The site on Putative Immunity protein 63 from Marinoscillum poses a mixed chemical problem. Its helices present aromatic and aliphatic side chains with charged residues among them, while the adjoining loops offer prolines and polar backbone. A binder has to cover the greasy surface without burying polar groups that have no partner.

The target sequence is: MTIEEVQNEMRRMAQLIGAKSDQLPTVCRLQGGGRPNINISDDGLLSYEAYERGLQVFCYTFTDLEELMYHTFQHVVPAMASAHAMEMDPSGQDFHKHFLIKKIELMSRIKPEWGQRVEDEYNQAPY

The starting binder, a helical miniprotein of 84 residues, is: SKERRERLYKAYRKRADIIEEELDEAEEAAETASSAKEKKILRIQLEIQFYMSEYLTKAAKKAGDDDFLDQAERLKNRALRLMQ

The predicted pose of the binder on its target:
Amino acid sequence: MTIEEVQNEMRRMAQLIGAKSDQLPTVCRLQGGGRPNINISDDGLLSYEAYERGLQVFCYTFTDLEELMYHTFQHVVPAMASAHAMEMDPSGQDFHKHFLIKKIELMSRIKPEWGQRVEDEYNQAPY
Amino acid sequence: SKERRERLYKAYRKRADIIEEELDEAEEAAETASSAKEKKILRIQLEIQFYMSEYLTKAAKKAGDDDFLDQAERLKNRALRLMQ
Repeated sequence: MTIEEVQNEMRRMAQLIGAKSDQLPTVCRLQGGGRPNINISDDGLLSYEAYERGLQVFCYTFTDLEELMYHTFQHVVPAMASAHAMEMDPSGQDFHKHFLIKKIELMSRIKPEWGQRVEDEYNQAPY
Repeated sequence: SKERRERLYKAYRKRADIIEEELDEAEEAAETASSAKEKKILRIQLEIQFYMSEYLTKAAKKAGDDDFLDQAERLKNRALRLMQ
């Protein structure tokens, strides 16, 4: 799996939801400052990682690009959904409903199964 | 319009006080949550406060409102800590 293959798939999915490049992790280009970076090891393991002041904040590993992309967009989509929810109801009184609906919608635009996956999580812990 | 934008910004500032109240309640609930269901509900509630707070930091930065930015960042970081 190459850098270009990961970048192309991530960009394809980002376009489906209108995500900008600065809302995405870098790929094999660690910048630090807490910005997520996707790394590809020599043996093909994928990681989703972040460093701050030289210290590892987190590192999740994957053997499957689809699961890496799900995890990636589980971080991208909520930021977009929160912006939408605040625009729909600036008082925030119904923020939870707008946030959830939009999060499911955006994940469904990428893959219907991902929207169902998110919805199932919330149904197990109703609000 | 300018009036609409001012109303939106005032609503954002008022939301920060509500977020702080929700975080106070969530922190208290975290001390007593014992079941996996209770902990999951709590985590979802904290996720909402985190992303709402992050949106407020962007609004404060765009407005050049350093005091509100400091407030929103503290709320965001508090939500993140409580999710840990």

Every structure and outcome here comes from prediction, and binding has not been measured. At the start, binder helix 1 meets the target's P90–G92 loop, and helix 2 lies across the hydrophobic surface around target F95 and F99. Each design edits the running best, initially this starting binder.

## Design 1: Y12M, E47A, Y51R

Y12M, E47A and Y51R give a poorer predicted binder. Before the edits, binder Y12 rests against target M86 and P90, E47 pairs with target K103 and hydrogen-bonds to Y122, and Y51 covers target P78, A79 and F99. The variant cannot be placed reliably. Losing aromatic surface and a salt bridge while bringing charge to a nonpolar patch could all contribute.

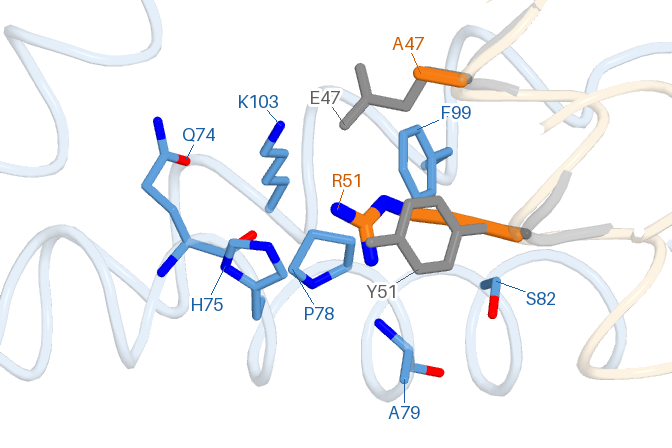
Y51R and E47A are overlaid on the earlier pose near target P78, A79, F99 and K103, with old side chains gray, new ones orange and target residues blue. Each close-up shows one of several predicted models, with close polar atoms joined by dashes; the text goes by what most predictions agree on, which may be fewer bonds.

## Design 2: R15Y, E47F

With R15Y and E47F, the binder is predicted to bind more weakly, and its position is uncertain. Binder R15 normally hydrogen-bonds to the backbone of target S91 and G92, an arrangement tyrosine may struggle to copy. Phenylalanine at 47 cannot replace the salt bridge to target K103.

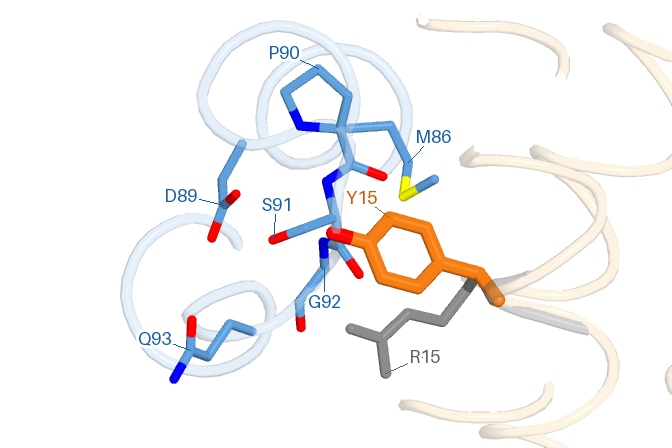
R15Y is shown on the earlier pose beside target P90, S91 and G92.

## Design 3: L8P, R15H, Y51F

The combination of L8P, R15H and Y51F is predicted to bind worse, and no dependable pose emerges. Binder L8 lies against target P90, and proline here probably disturbs helix 1. Histidine has less reach toward the target loop than arginine, while Y51F removes only a hydroxyl and cannot be judged separately.

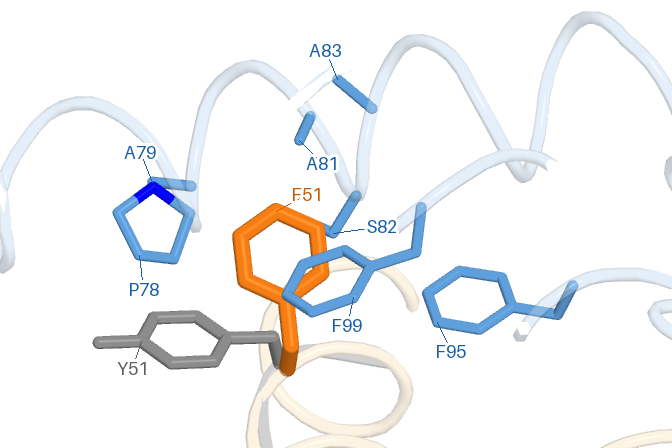
Y51F is superimposed on the earlier pose near target P78, A79 and F99.

## Design 4: I41Q, Y51W

I41Q with Y51W is predicted to bind much more tightly, and both edits enter the running best. Binder W51 keeps the tyrosine's contacts with target P78, A79 and F99 and also reaches F95. Q41 gives up the isoleucine's contact with target A125.

The binder shifts, losing the R15 hydrogen bond to target G92, K40's packing against target E121 and the E47 salt bridge. Better hydrophobic coverage by the larger indole plausibly outweighs these losses, although the glutamine may contribute too.

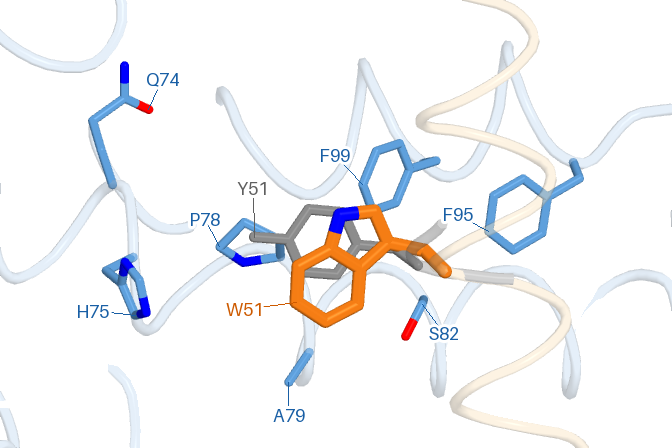
Y51W is shown with target P78, A79, F95 and F99.

## Design 5: Y12I, K37F, K40W

Y12I, K37F and K40W make a far poorer predicted binder. In the running best, binder K37 leans on target Y127, while K40 contacts target A125 and hydrogen-bonds to the Y122 backbone. Bulky rings may suit this edge less than flexible lysines, and isoleucine may not span target M86 and P90 as Y12 does. There is no trustworthy pose to check either idea against.

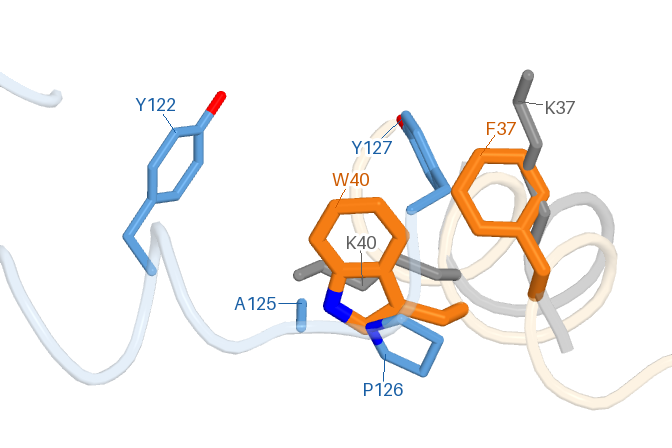
K40W and K37F are laid over the earlier pose near target Y122, A125 and Y127.

## Design 6: Y12A, I44F

After Y12A and I44F, the design is predicted to bind more weakly. Binder F44 sits against target Y122, where isoleucine only grazes H96 and Y122, but A12 loses target P90 and hardly reaches M86. The shifted binder gains contacts with target E87 and S82, while losing R15's bond to S91 and M52's contact with M86. The gains apparently fail to repay the thinner coverage around M86 and the loop.

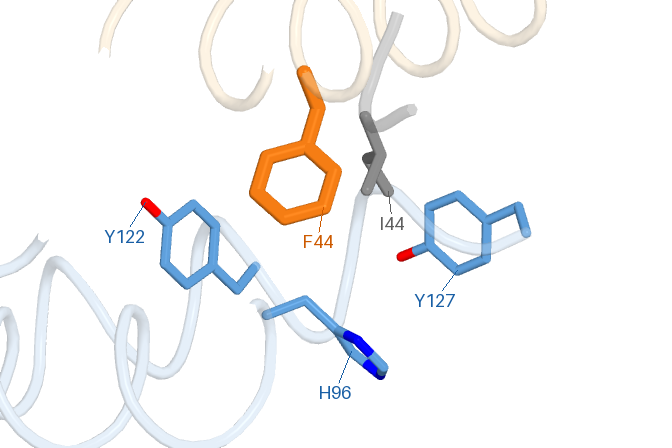
I44F appears beside target H96, Y122 and Y127.

## Design 7: R15L, K40E

R15L plus K40E is predicted to bind worse. Both edits remove side chains that donate hydrogen bonds to target backbone, at S91 and Y122 respectively. The binder adopts a different pose, with L15 against target P78, S82 and F99 and E40 making no lasting contact. The original donors may therefore help set its orientation.

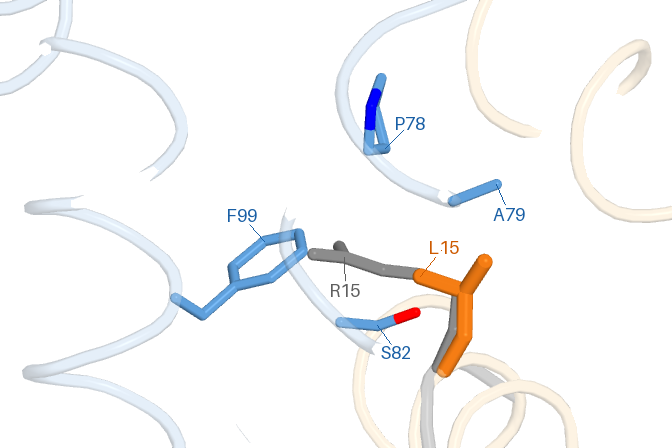
R15L is shown near target P78, S82 and F99, with the old binder overlaid on the new pose.

## Design 8: I48F, L80K

I48F and L80K yield a much better predicted binder, and both are carried forward. Binder I48 contacts target F95 and H96, whereas F48 extends to F99 and L100 as well, suggesting that a ring fills this aromatic-rich patch more completely. Binder E47 regains its bonds to target K103 and Y122, and K40 hydrogen-bonds to the target E121 backbone. Position 80, on helix 3, makes no persistent target contact before or after, so any contribution from it is probably indirect.

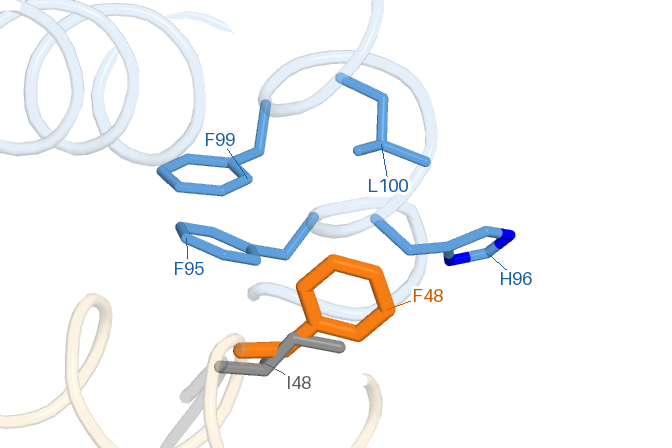
I48F is shown among target F95, H96, F99 and L100.

## Design 9: R15K, A36E

With R15K and A36E, the design is predicted to bind far more weakly. Binder K15 only brushes target G92 and lacks arginine's hydrogen bond to S91, so positive charge alone seems insufficient. As the pose shifts, binder L8 and Y12 gain loop contacts, but A11 leaves target P90, Y12 leaves M86, and K40 loses its bond to E121. Position 36 has no stable target contact in either form, though its new charge could matter.

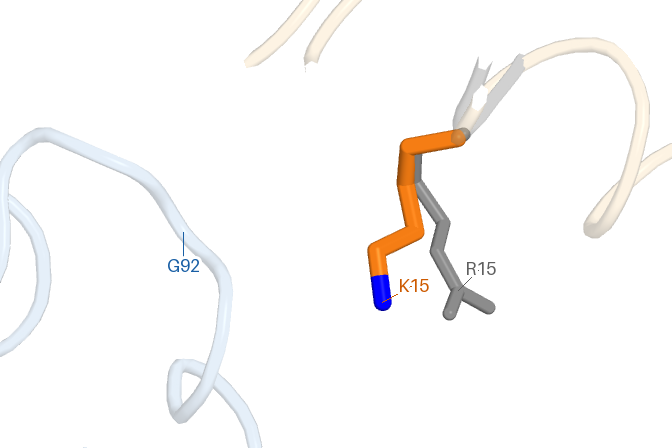
R15K is shown beside target G92, with the old binder placed on the new pose.

## Design 10: A11W, K58Y

A11W together with K58Y is predicted to bind much worse, leaving the pose unresolved. Binder A11 sits against target P90, where tryptophan may simply be too large. K58 only skims target A79, but its replacement could share the blame.

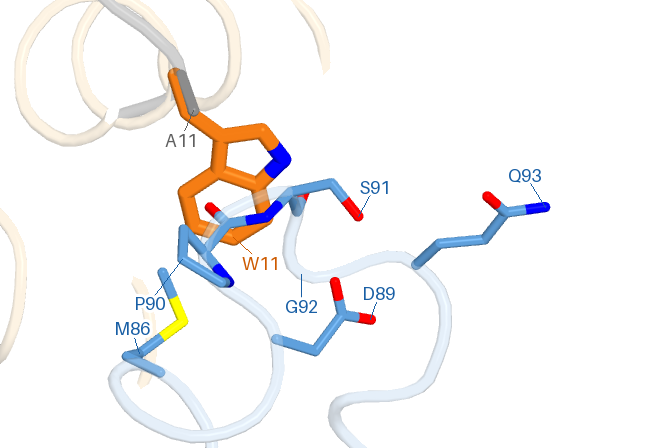
A11W is overlaid on the earlier pose near target M86, P90 and S91.

## Design 11: E47D, Y55N

E47D and Y55N produce a far poorer predicted binder that cannot be positioned with confidence. Aspartate keeps the charge but is a methylene shorter, so it may fall short of target K103 and Y122. Asparagine replaces the binder ring covering target A83 and M86 with a small polar group, a likely mismatch for that nonpolar surface.

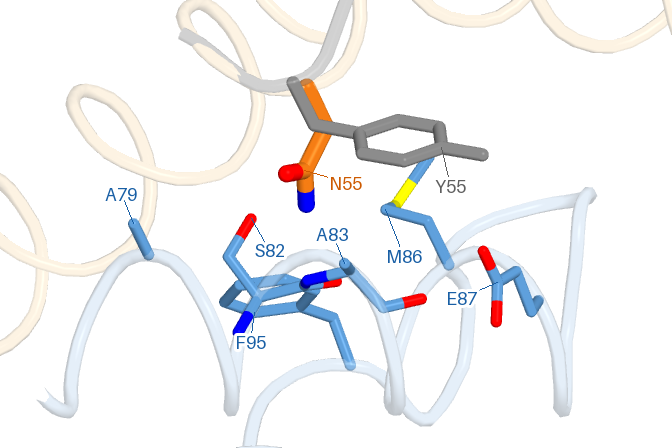
Y55N is drawn on the earlier pose beside target A83 and M86.

## Design 12: F48I, M52E

The F48I and M52E variant is predicted to bind much more weakly, with no reliable placement. It removes the binder ring spanning target F95, H96, F99 and L100, and puts a carboxylate where methionine meets target M86 and F95. Burying that charge is probably costly, so this is not a clean test of F48.

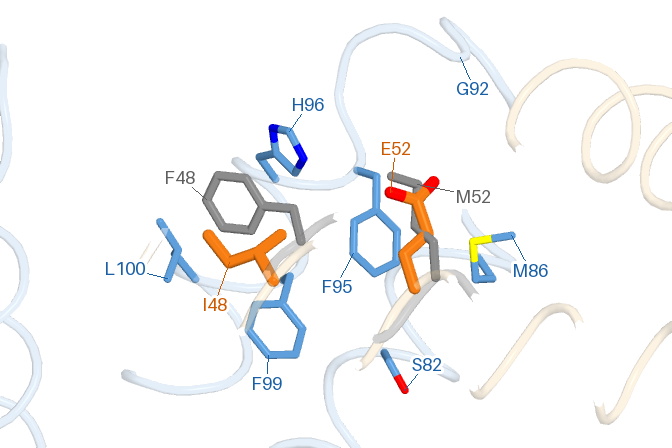
F48I and M52E are shown with target M86, F95, H96, F99 and L100.

## Design 13: Y12R, R15H, E47D

Combining Y12R, R15H and E47D gives a much poorer predicted binder. These edits put charge where binder Y12 covers target M86 and P90, and shorten the side chains that reach target S91 and K103. Any of them could be responsible, and the pose is too uncertain to tell.

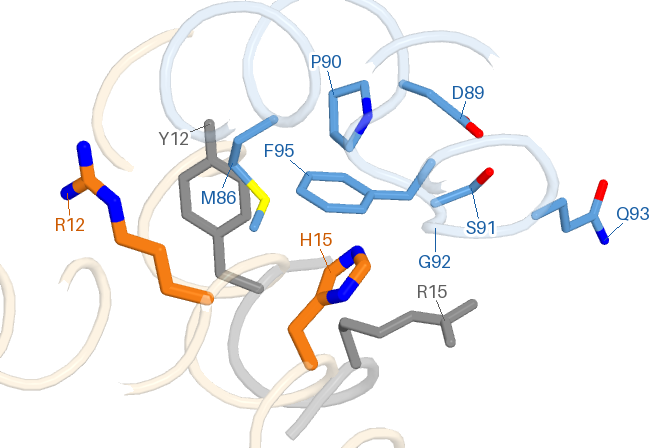
R15H and Y12R appear near target M86, P90, S91 and G92.

## Design 14: K37H, E47Q

K37H with E47Q is predicted to bind far worse, and no clear pose results. Binder K37 has no consistent target contact in the running best, which points suspicion at E47Q. Glutamine retains glutamate's length and can hydrogen-bond, but lacks the charge to pair with target K103. That argues for the salt bridge, without ruling out an effect of H37.

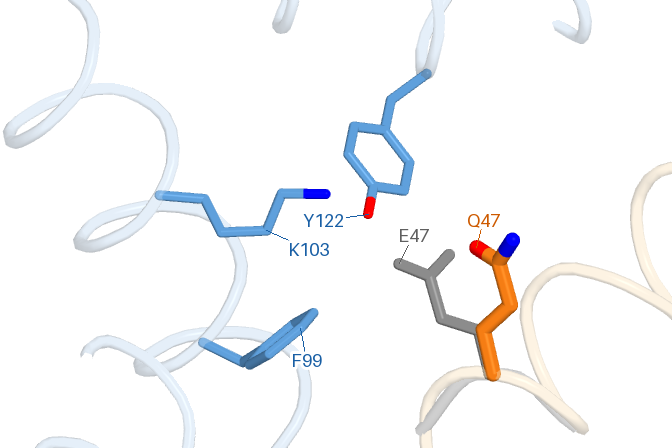
E47Q is superimposed on the earlier pose near target F99, K103 and Y122.

## Design 15: R15S, W51Y

After R15S and W51Y, the binder is predicted to bind much more weakly, and its placement is doubtful. Serine is probably too short to reach the target S91 backbone, and tyrosine offers target P78, A79 and F99 less surface than tryptophan. This agrees with design 4, although neither isolates position 51.

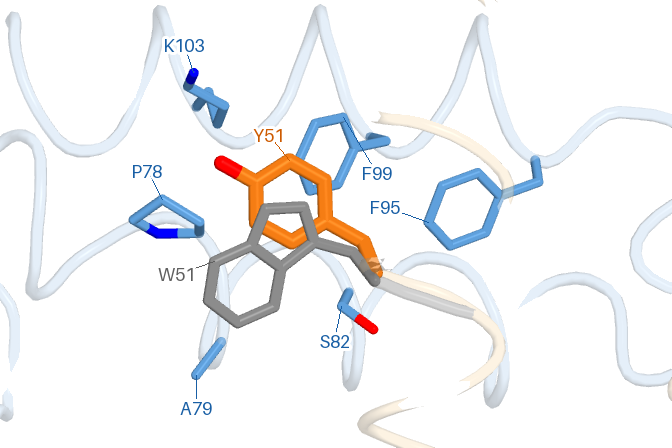
W51Y is shown on the earlier pose with target P78, A79 and F99.

## Design 16: L8Y, A11L, Q45K

L8Y, A11L and Q45K give a better predicted binder, which becomes the running best. Binder Y8 keeps leucine's contact with target P90, L11 covers S91 as well as P90, and K45 lightly touches target Y127, where glutamine has no regular contact. Binder Q41 also picks up target A125, and F48 reaches Y127. Fuller packing at both edges is a reasonable explanation, with credit belonging to the set.

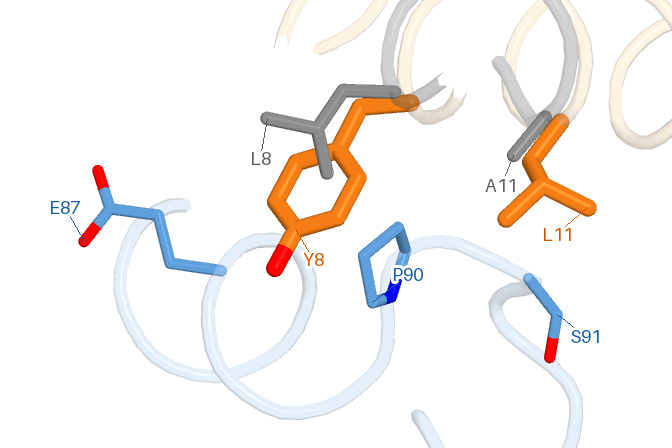
A11L and L8Y are shown beside target E87, P90 and S91.

## Design 17: L11I, L56M

L11I plus L56M is predicted to bind far more weakly, with no credible pose. Isoleucine branches closer to the backbone than leucine, which may suit helix 1 or the fit against target P90 and S91 less well. Binder L56 makes only glancing contact with target M86. The contacts do not readily explain so large a loss.

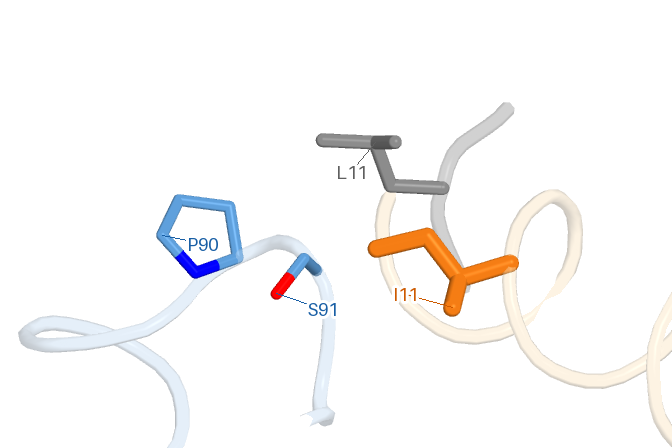
L11I appears next to target P90 and S91.

## Design 18: K40M, K58L

K40M and K58L make a much poorer predicted binder. Binder M40 rests against target E121 but loses lysine's backbone hydrogen bond there and its contact with A125. L58 drops a faint contact with target A79, and binder L11 loses target S91. The missing hydrogen bond may matter, as may removing two positive charges from a binder facing a net acidic target.

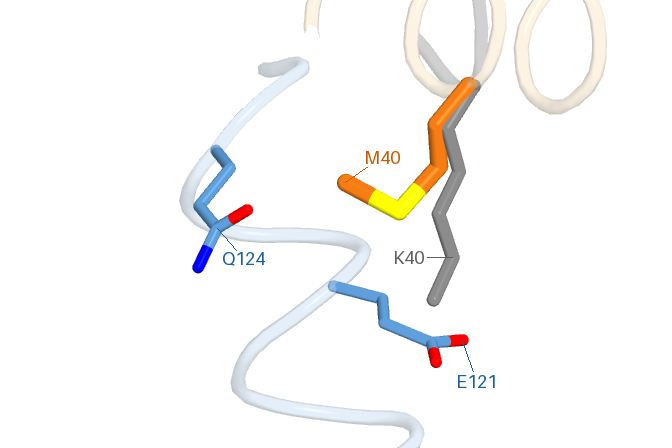
K40M is shown near target E121 and Q124, with the old binder laid over the new pose.

## The overall best

Design 16 is the best overall and is predicted to bind far more tightly than the start, with a confidently modelled interface. It carries L8Y, A11L, I41Q, Q45K, I48F, Y51W and L80K.

Its sequence is: SKERRERYYKLYRKRADIIEEELDEAEEAAETASSAKEKKQLRIKLEFQFWMSEYLTKAAKKAGDDDFLDQAERLKNRAKRLMQ

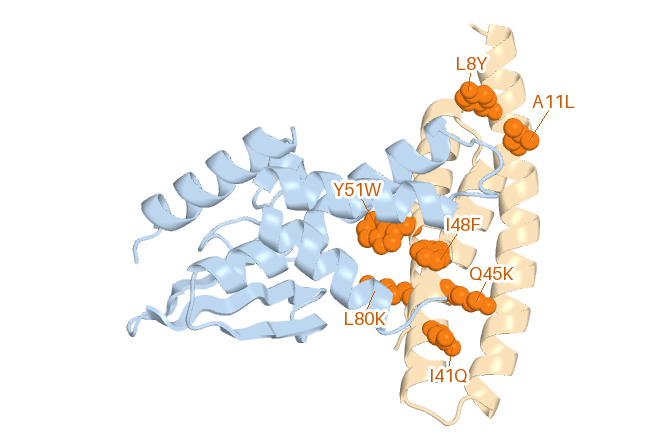
The final complex has the target in pale blue and the binder in pale orange, with side chains that differ from the start as orange spheres.

## What this target wants

The predictions favor a broad hydrophobic face on binder helix 2. F48 covers target F95, H96, F99, L100 and Y127, and W51 covers P78, A79 and F99. Beside these rings, binder M52 and Y55 supply nonpolar surface around target M86. On helix 1, the favored arrangement gathers Y8, L11 and Y12 around target P90, with the Y12 ring also reaching M86.

Around that core, they favor charged side chains with enough reach: arginine at binder position 15 for the target S91 backbone, lysine at 40 for the E121 backbone, and glutamate at 47 for K103.

Because the edits come in groups, each preference is an inference. On that basis, avoid shortening or neutralizing those polar anchors, shrinking the interface aromatics, placing charge at binder positions 12, 51 or 52, or putting proline in helix 1. Treat even conservative swaps with care, since R15K, E47D and L11I each appear in designs predicted to bind much worse.